# Side-chain replacements in a minibinder for a DUF86 domain-containing protein

The starting design was a helical minibinder of 88 residues, modelled with its first and third helices lying against a DUF86 domain-containing protein from Candidatus Woesearchaeota.

Target sequence: MKKVHINDKNANSIIKLAYDIIMGLVRAKMLLDGYHATGQGAHEAEVSYFRLLGLKEADVQFADQLRYFRNGMLYYGTIMDKEYARKVLNFLNDKYPLLKEMTKTKR

Starting design: DDDDEEIKTLFRQLVDVIEVFQRIVKLKRRRLRRRKKKKSGSLEKALLSLADLAKFARGMIKSQDLNLDEADAFADEFFAGVDEFLAQ

Folding the sequences together gives this model.
């Protein structure tokens, strides 16, 4: 039986996937609400939308830092460690029920 | 208890995101059909791509073949497709 371990070798992939899930749900909610993230205000709309979701300032700051580190991983080859990957997974899992509920559509 | 269950959860969450975007694309297609003038090949292409990606991701979970490198590449393809769709 082969197990997957969270380690320094795969930390970046885990962090990136978690980021994609978090921001994918936020972007999906914006689209469902009729916001079209085009033009120069798109980044500010995403940040403002985090606050509309009821996230506390500390959560907004964590999400913004995660965006910064994701860019570091993609463009500068920054290597994160398993401890940060676990923090990101904890953040995702803590916020996921709220994020998922907000993307529900009426049927 | 372990890393396996955390990674399975991550993959399930990824599938959920894909399914949410499938719904958004379907809603946009319904609006275009009600106008009766536009039949967009790019919207149909986007829906087929999203369906294929969701099927692939579910297959990884079901087979318990949880490859993070494949999931990472898969997510890149998915979000590039979303960006392409939204640029139209």
């Amino acid at each position: 039986m082969k197990k997957v371990h969270i380690n320094d070798k795969n930390a970046n992939s885990i962090i990136k996937l978690a980021y994609d899930i978090i921001m994918g749900l936020v972007r999906a909610k914006m689209l469902l609400d009729g916001y079209h993230a085009t033009g120069q205000g798109a980044h500010e709309a995403e940040v403002s939308y985090f606050r509309l979701l009821g996230l506390k300032e500390a959560d907004v700051q964590f999400a913004d830092q995660l965006r910064y580190f994701r860019n570091g991983m993609l463009y500068y080859g920054t290597i994160m460690d398993k401890e940060y990957a676990r923090k990101v997974l904890n953040f995702l899992n803590d916020k996921y029920p709220l994020l998922k509920e907000m993307t529900k559509t009426k049927r | 208890d372990d890393d396996d269950e955390e990674i399975k959860t991550l993959f399930r969450q990824l599938v959920d995101v894909i399914e949410v975007f499938q719904r958004i694309v379907k809603l946009k297609r319904r609006r275009l059909r009600r106008r009766k003038k536009k039949k967009s090949g790019s919207l149909e292409k986007a829906l087929l791509s999203l369906a294929d990606l969701a099927k692939f991701a579910r297959g990884m979970i079901k087979s318990q073949d949880l490859n993070l490198d494949e999931a990472d590449a898969f997510a890149d393809e998915f979000f590039a497709g979303v960006d392409e769709f939204l640029a139209q």

Binder helix 1 laid I7, L10, L14, V17, F21 and I24 along a largely nonpolar stripe that included target I14, L17, I21, L25 and A28. Beside it, binder D3 and E6 paired with target R86, and binder Q13 and D16 reached target N93, Y96 and K100. Helix 3 faced a charged edge made of target K16, D20 and R27.

All structures and effects described here were computed predictions and may not reflect real binding. Each variant was made from the best design at that point, called the parent sequence, and compared with it. Replacements always refer to the binder.

## 1. D16E+D83Y

D16, in helix 1, hydrogen-bonded to target Y96 and paired with K100, while D83, in helix 3, formed a salt bridge with target R27. The predicted verdict on D16E+D83Y was a gain, and both replacements were carried forward.

Binder E16 kept the bond to Y96, and Y83 lay against target R27 and L31. A ring covering both arginine and leucine may have been worth more than the salt bridge, although neither replacement was tested alone.

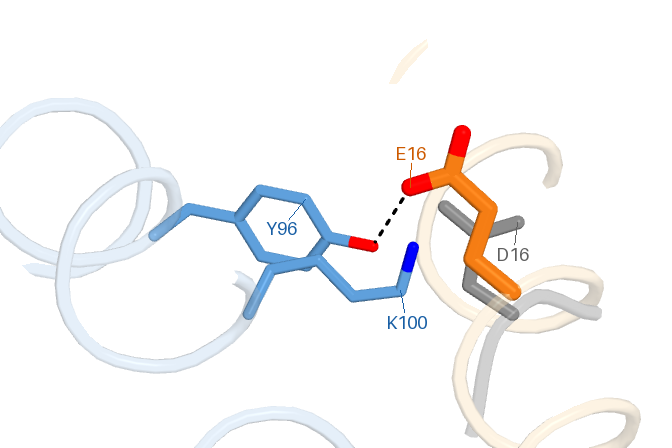
D16E beside target Y96 and K100, with the old side chain in gray, the new one in orange and target residues in blue. The close-ups each come from a single predicted structure, whose polar contacts are dashed; the description keeps to bonds found in a majority of the models.

## 2. L10S+I24A

In helix 1, L10 sat among target L17, A18, I21 and L89, and I24 met target A28, L31 and L32. L10S+I24A hurt predicted binding and was dropped.

The serine reached only L17, and the alanine lost A28. Both smaller side chains probably left nonpolar target surface poorly covered.

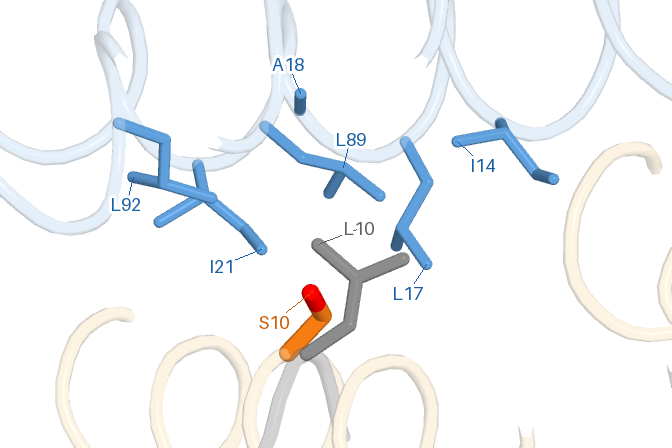
L10S among target I14, L17, A18, I21, L89 and L92.

## 3. D3S+D69Q

D3, early in helix 1, touched target H5 and I6, bonded to the I6 backbone and paired with R86. D69, in helix 3, only grazed target S13. For D3S+D69Q, predicted affinity stayed about level, and the parent sequence was retained.

Binder S3 kept only H5, and Q69 had no stable partner. The polar contacts of D3 thus seemed dispensable here, unless D69Q offset their loss.

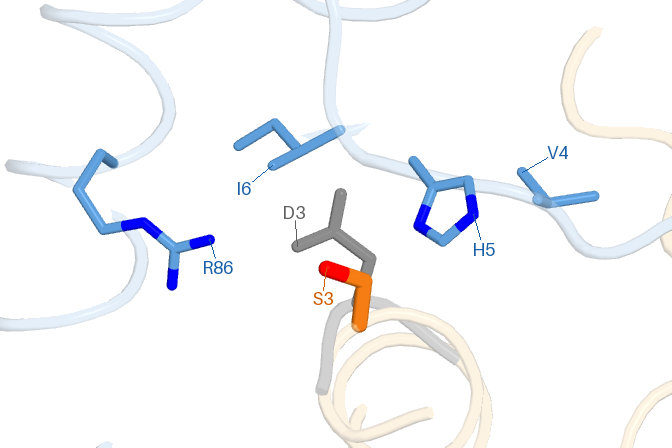
D3S beside target V4, H5, I6 and R86.

## 4. I7F+Q13E

In helix 1, I7 touched target V4 and I6, while Q13 lay against target I21, L92 and Y96 and hydrogen-bonded to N93. The I7F+Q13E variant was predicted to bind worse and was set aside.

Binder F7 added contacts with target H5 and I14, but E13 lost L92 and the N93 bond. Glutamate cannot donate a hydrogen bond as glutamine does, and its charge may have suited these nonpolar neighbours poorly.

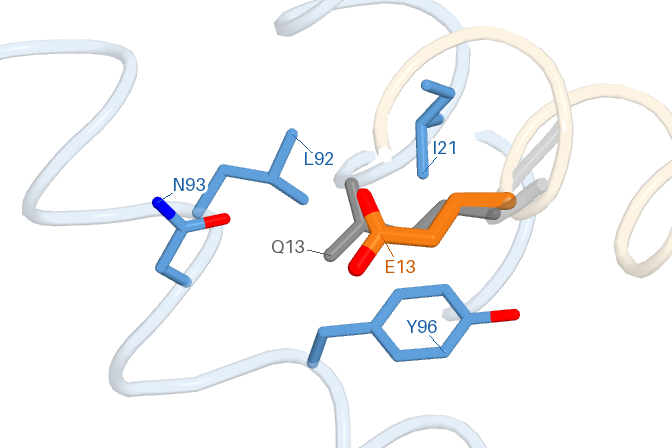
Q13E beside target I21, L92, N93 and Y96.

## 5. I7L+Q13I+N67E+A75N

I7 and Q13 sat as before, loop residue N67 had no lasting contact, and A75, in helix 3, brushed target L17 and D20. With all four replacements in place, modelled binding was far worse, and none was kept.

The pose shifted. Binder I13 lost target I21 and the N93 bond, and binder V17 left target I21 and G24. Removing the glutamine amide may have contributed, but the four effects could not be separated.

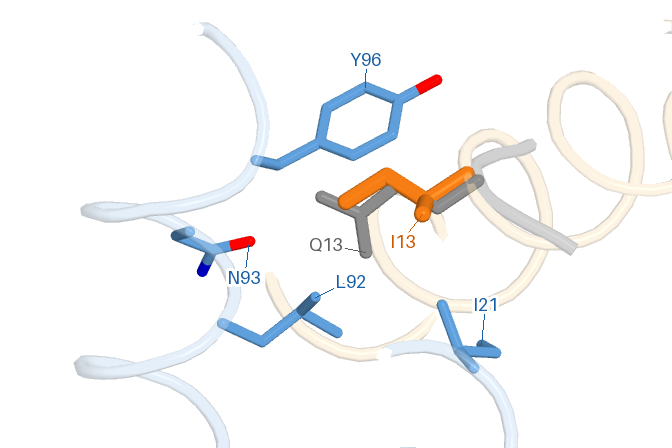
Q13I beside target I21, L92, N93 and Y96.

## 6. F21S+D72N

F21, in helix 1, covered target G24 and A28. D72, in helix 3, touched target S13 and paired with K16. The computed verdict on F21S+D72N was neutral, so the parent sequence stood.

Binder S21 made no lasting contact, whereas N72 hydrogen-bonded to the backbone of target S13 and L17. A loss and a gain may have cancelled, or both may have mattered little.

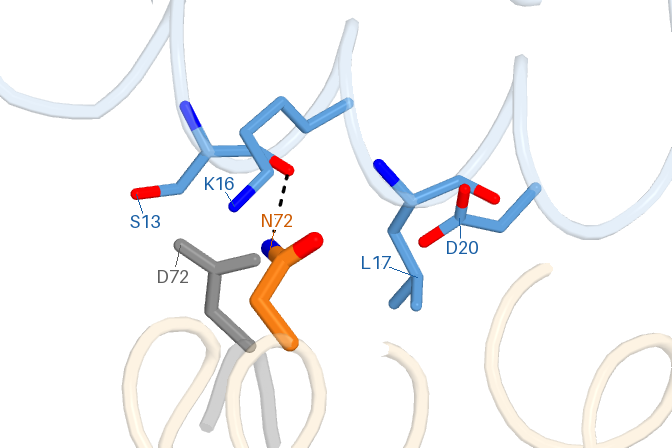
D72N beside target S13, K16, L17 and D20.

## 7. D4F+V17T+K45R+D72N

In helix 1, D4 skimmed target V4, and V17 met target I21, G24 and L25. K45, in helix 2, had no stable target partner, and D72 still paired with target K16. Together the replacements helped predicted binding, and all four entered the parent sequence.

Binder F4 rested on target K3, T17 kept L25, and R45 remained unengaged. N72 again traded the salt bridge for backbone hydrogen bonds. Those bonds, now with F21 intact, or the new aromatic contact could explain the gain.

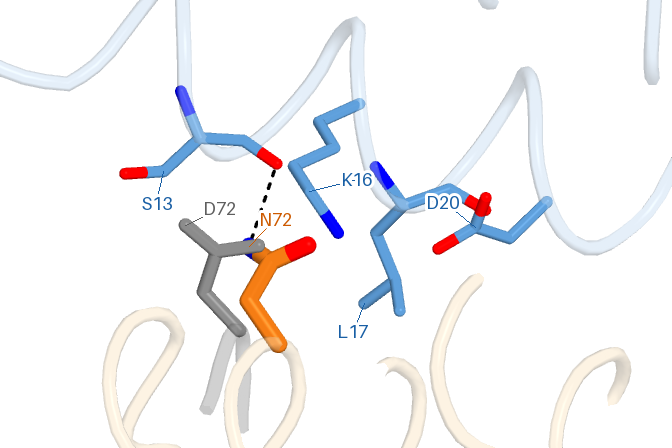
D72N with target S13, K16, L17 and D20 around it.

## 8. L27M+A71L

L27, late in helix 1, touched target T105, and A71, in helix 3, just reached target L17. For L27M+A71L, expected affinity was essentially unchanged, and neither was adopted.

Binder M27 switched to target L32. L71 settled on target L17 while binder N72 lost its hold there, suggesting that one contact had merely displaced another.

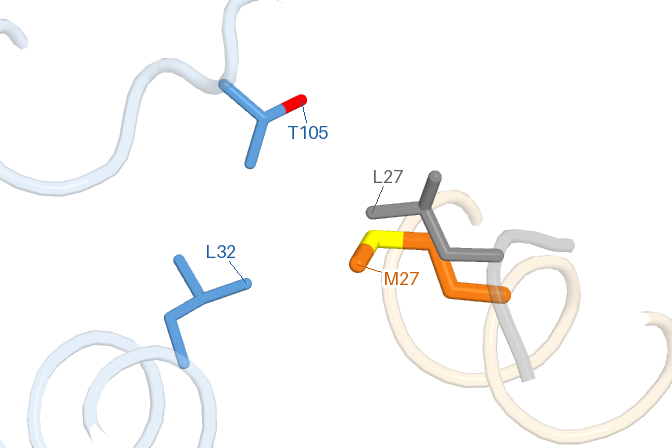
L27M beside target L32 and T105.

## 9. F4I+Q13R+F21A+Y83E

Binder F4 touched target K3, Q13 bonded to N93, F21 covered G24 and A28, and Y83 leaned on R27. This variant was predicted to bind far worse and was discarded.

Binder I4 moved to target M1, and R13 kept the N93 bond but lost L92. Neither A21 nor E83 held the target. Removing three aromatic side chains probably cost substantial nonpolar contact.

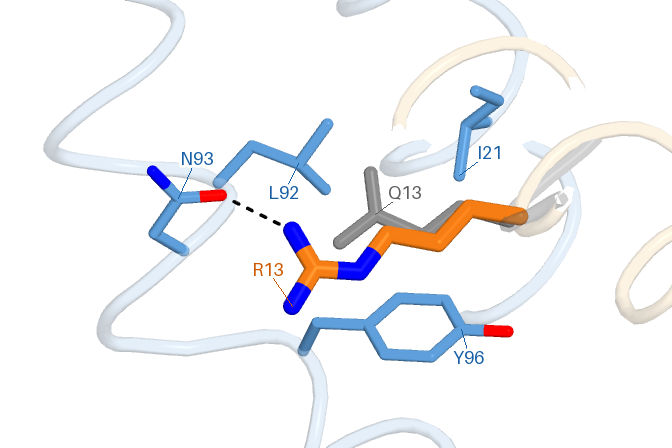
Q13R beside target I21, L92, N93 and Y96.

## 10. E16A+F21L+D69E+F79Y

Binder E16 engaged target Y96 and K100, F21 covered G24 and A28, and D69 now bonded to S13. F79, in helix 3, lay on target D20 and G24. With these replacements, the binder was expected to bind worse, and the parent sequence stayed.

Binder A16 and E69 kept only glancing contacts, and L21 lost G24. The bond from Y79 to the target D20 backbone apparently did not repay the lost polar interactions.

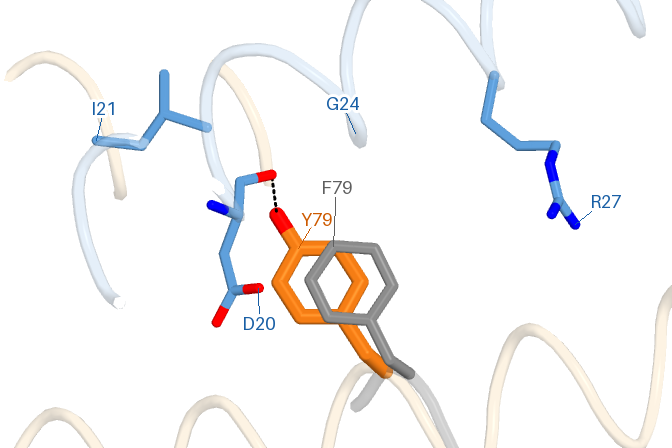
F79Y beside target D20, I21, G24 and R27.

## 11. D3M+E6Q+F11L+F79Y

D3 held target H5, I6 and R86, and F79 lay on target D20 and G24. In helix 1, E6 lightly touched the area around target R86, and F11 brushed target L17. The predicted verdict was a loss, and nothing was carried forward.

Binder M3 lost the backbone bond and salt bridge, and Y79 moved to target R27. Removing both acids near R86 may have mattered more than removing one, though F79Y had also appeared in the previous loss.

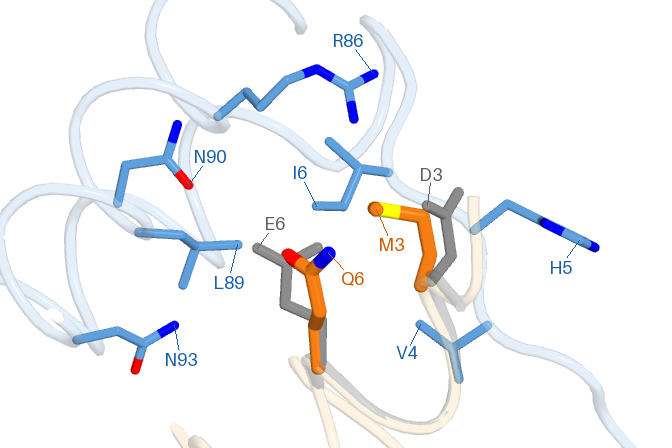
D3M+E6Q near target H5, I6, R86, L89, N90 and N93.

## 12. D1Q+D3N+T17S+F21L

Terminal D1 grazed target K3 and H5, T17 touched target L25, and D3 and F21 sat as before. The combination hurt predicted binding severely and was dropped.

Binder N3 kept only target H5, L21 lost G24, and N72 lost its bond to L17, although S17 gained I21. Several small losses may have accumulated, but the contacts did not clearly explain so large a drop.

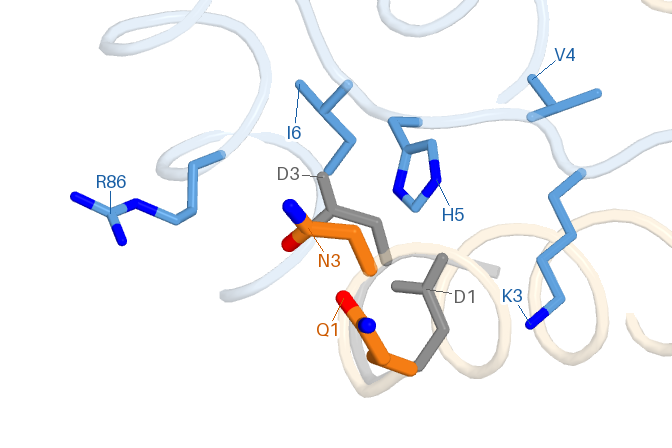
D1Q+D3N beside target K3, V4, H5, I6 and R86.

## 13. T17V+N72M

T17 touched target L25, and N72 bonded to the backbone of target S13 and L17. For T17V+N72M, computed affinity stayed about level, leaving the parent sequence in place.

Valine regained target I21 and G24, while methionine lay against target S13 and K16 without hydrogen bonds. Added nonpolar contact may have balanced the lost bonds.

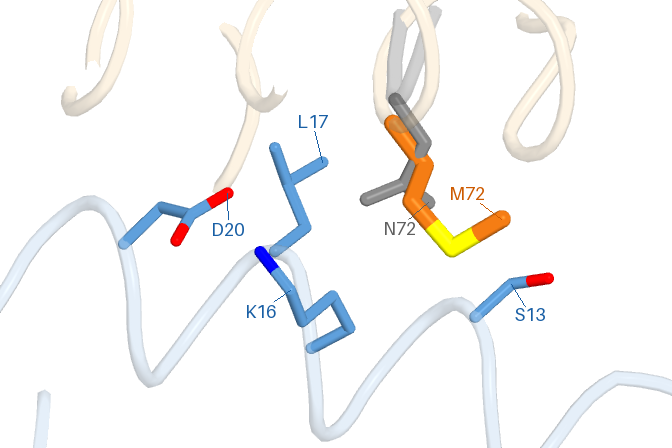
N72M beside target S13, K16, L17 and D20.

## 14. F11Y+Y83E

F11 skimmed target L17, and Y83 rested on target R27. The F11Y+Y83E variant bound worse in the prediction and was not kept.

Neither new side chain found a stable partner. Glutamate did not pair with R27 despite its charge, which suggested that position 83 benefited more from a ring than from an acid.

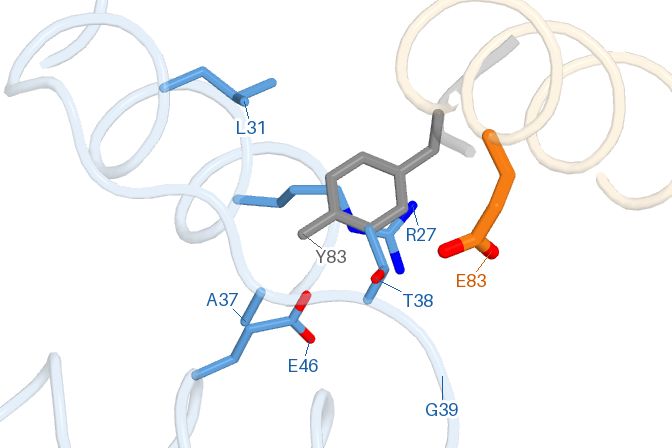
Y83E near target R27, L31, A37, T38, G39 and E46.

## 15. F79E+V82Q

In helix 3, F79 lay on target D20 and G24, while V82 had no lasting target contact. With F79E+V82Q in place, modelled binding improved, and both joined the parent sequence.

Binder E79 formed salt bridges with target R27 and R70, and binder Q82 and Y83 both hydrogen-bonded to R27. This polar network plausibly outweighed the repulsion between E79 and nearby target D20.

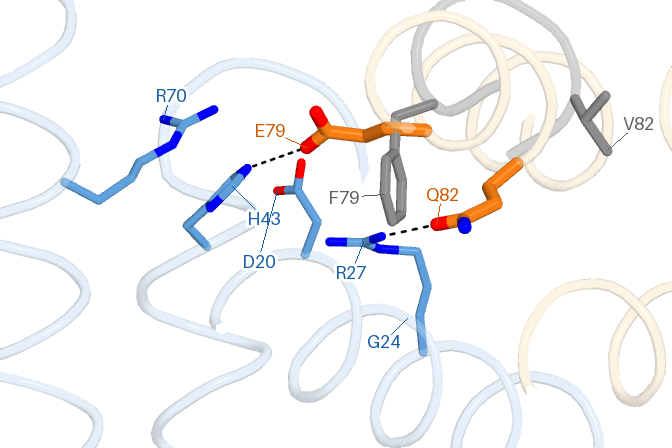
F79E+V82Q beside target D20, G24, R27, H43 and R70.

## 16. A75M+Y83K

A75 now sat against target D20, and Y83 hydrogen-bonded to target R27 and E46. The predicted verdict on A75M+Y83K was a large loss, and the pair was rejected.

Neither new residue held the target, and binder Q82 lost its bond to R27. Lysine was probably repelled by that arginine, and methionine may have been too large for the alanine's place.

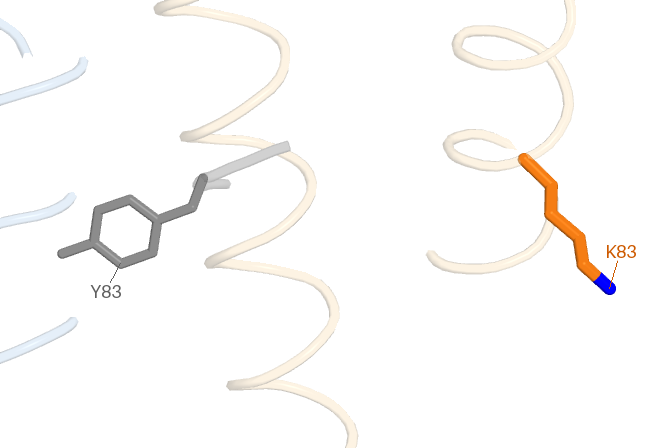
Y83K, with the old binder laid onto the new pose.

## 17. D3L+Q13E

D3 still bonded to the target I6 backbone and paired with R86, and Q13 still met target I21, L92, N93 and Y96. D3L+Q13E greatly weakened predicted binding and was not adopted.

Leucine lost both polar contacts, and binder F4 and I7 lost contacts with the target's N-terminal loop. E13 again gave up target L92 and N93. Loosening helix 1 in two places may explain the size of the loss.

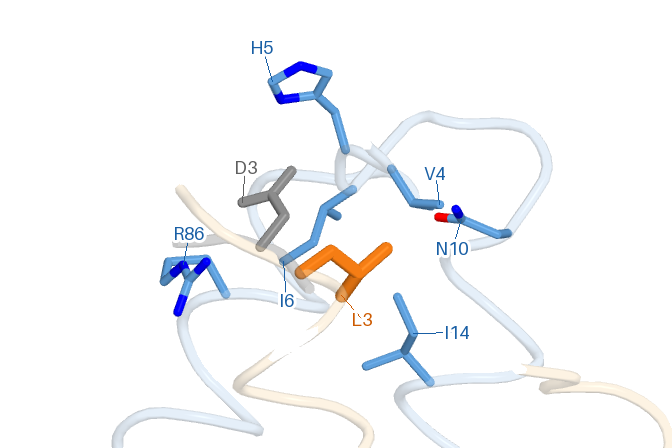
D3L beside target V4, H5, I6, N10, I14 and R86.

## The resulting design and what the target favored

The best design was variant 15, carrying D4F+D16E+V17T+K45R+D72N+F79E+V82Q+D83Y. It was predicted to bind far better than the starting design, with a confidently modelled interface.

Final sequence: DDDFEEIKTLFRQLVETIEVFQRIVKLKRRRLRRRKKKKSGSLERALLSLADLAKFARGMIKSQDLNLDEANAFADEFEAGQYEFLAQ

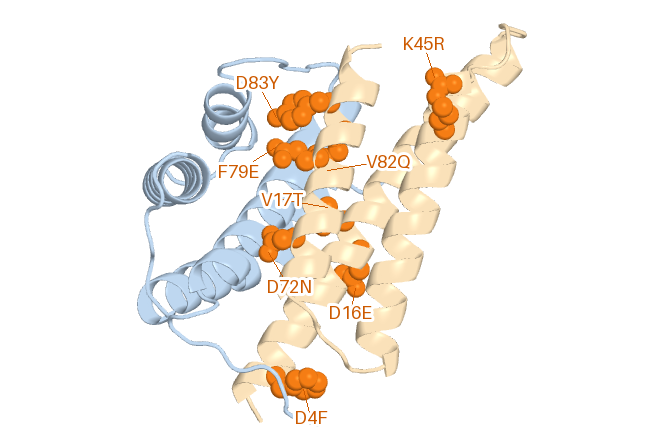
The whole final complex, with the target in pale blue, the binder in pale orange and side chains that differ from the start as orange spheres.

Because replacements always came in groups, preferences at single positions remained inferences. On binder helix 1, the predictions favored substantial nonpolar side chains, such as L10 and I24, over the stripe from target L17 to L32. They also favored glutamine at 13 beside target L92 and N93, and an acid at 16 facing target Y96 and K100. Binder position 17 accepted valine or threonine. Aspartate was the safest choice at 3, although serine was tolerated once.

On helix 3, the predictions favored surrounding target R27 with an acid at 79, an amide at 82 and tyrosine at 83. Position 75 fared best as alanine, and 72 accepted a backbone-bonding asparagine or, alongside T17V, methionine. They argued against shrinking the nonpolar face, replacing Q13, enlarging A75, placing tyrosine at 79, or exchanging Y83 for a charged residue.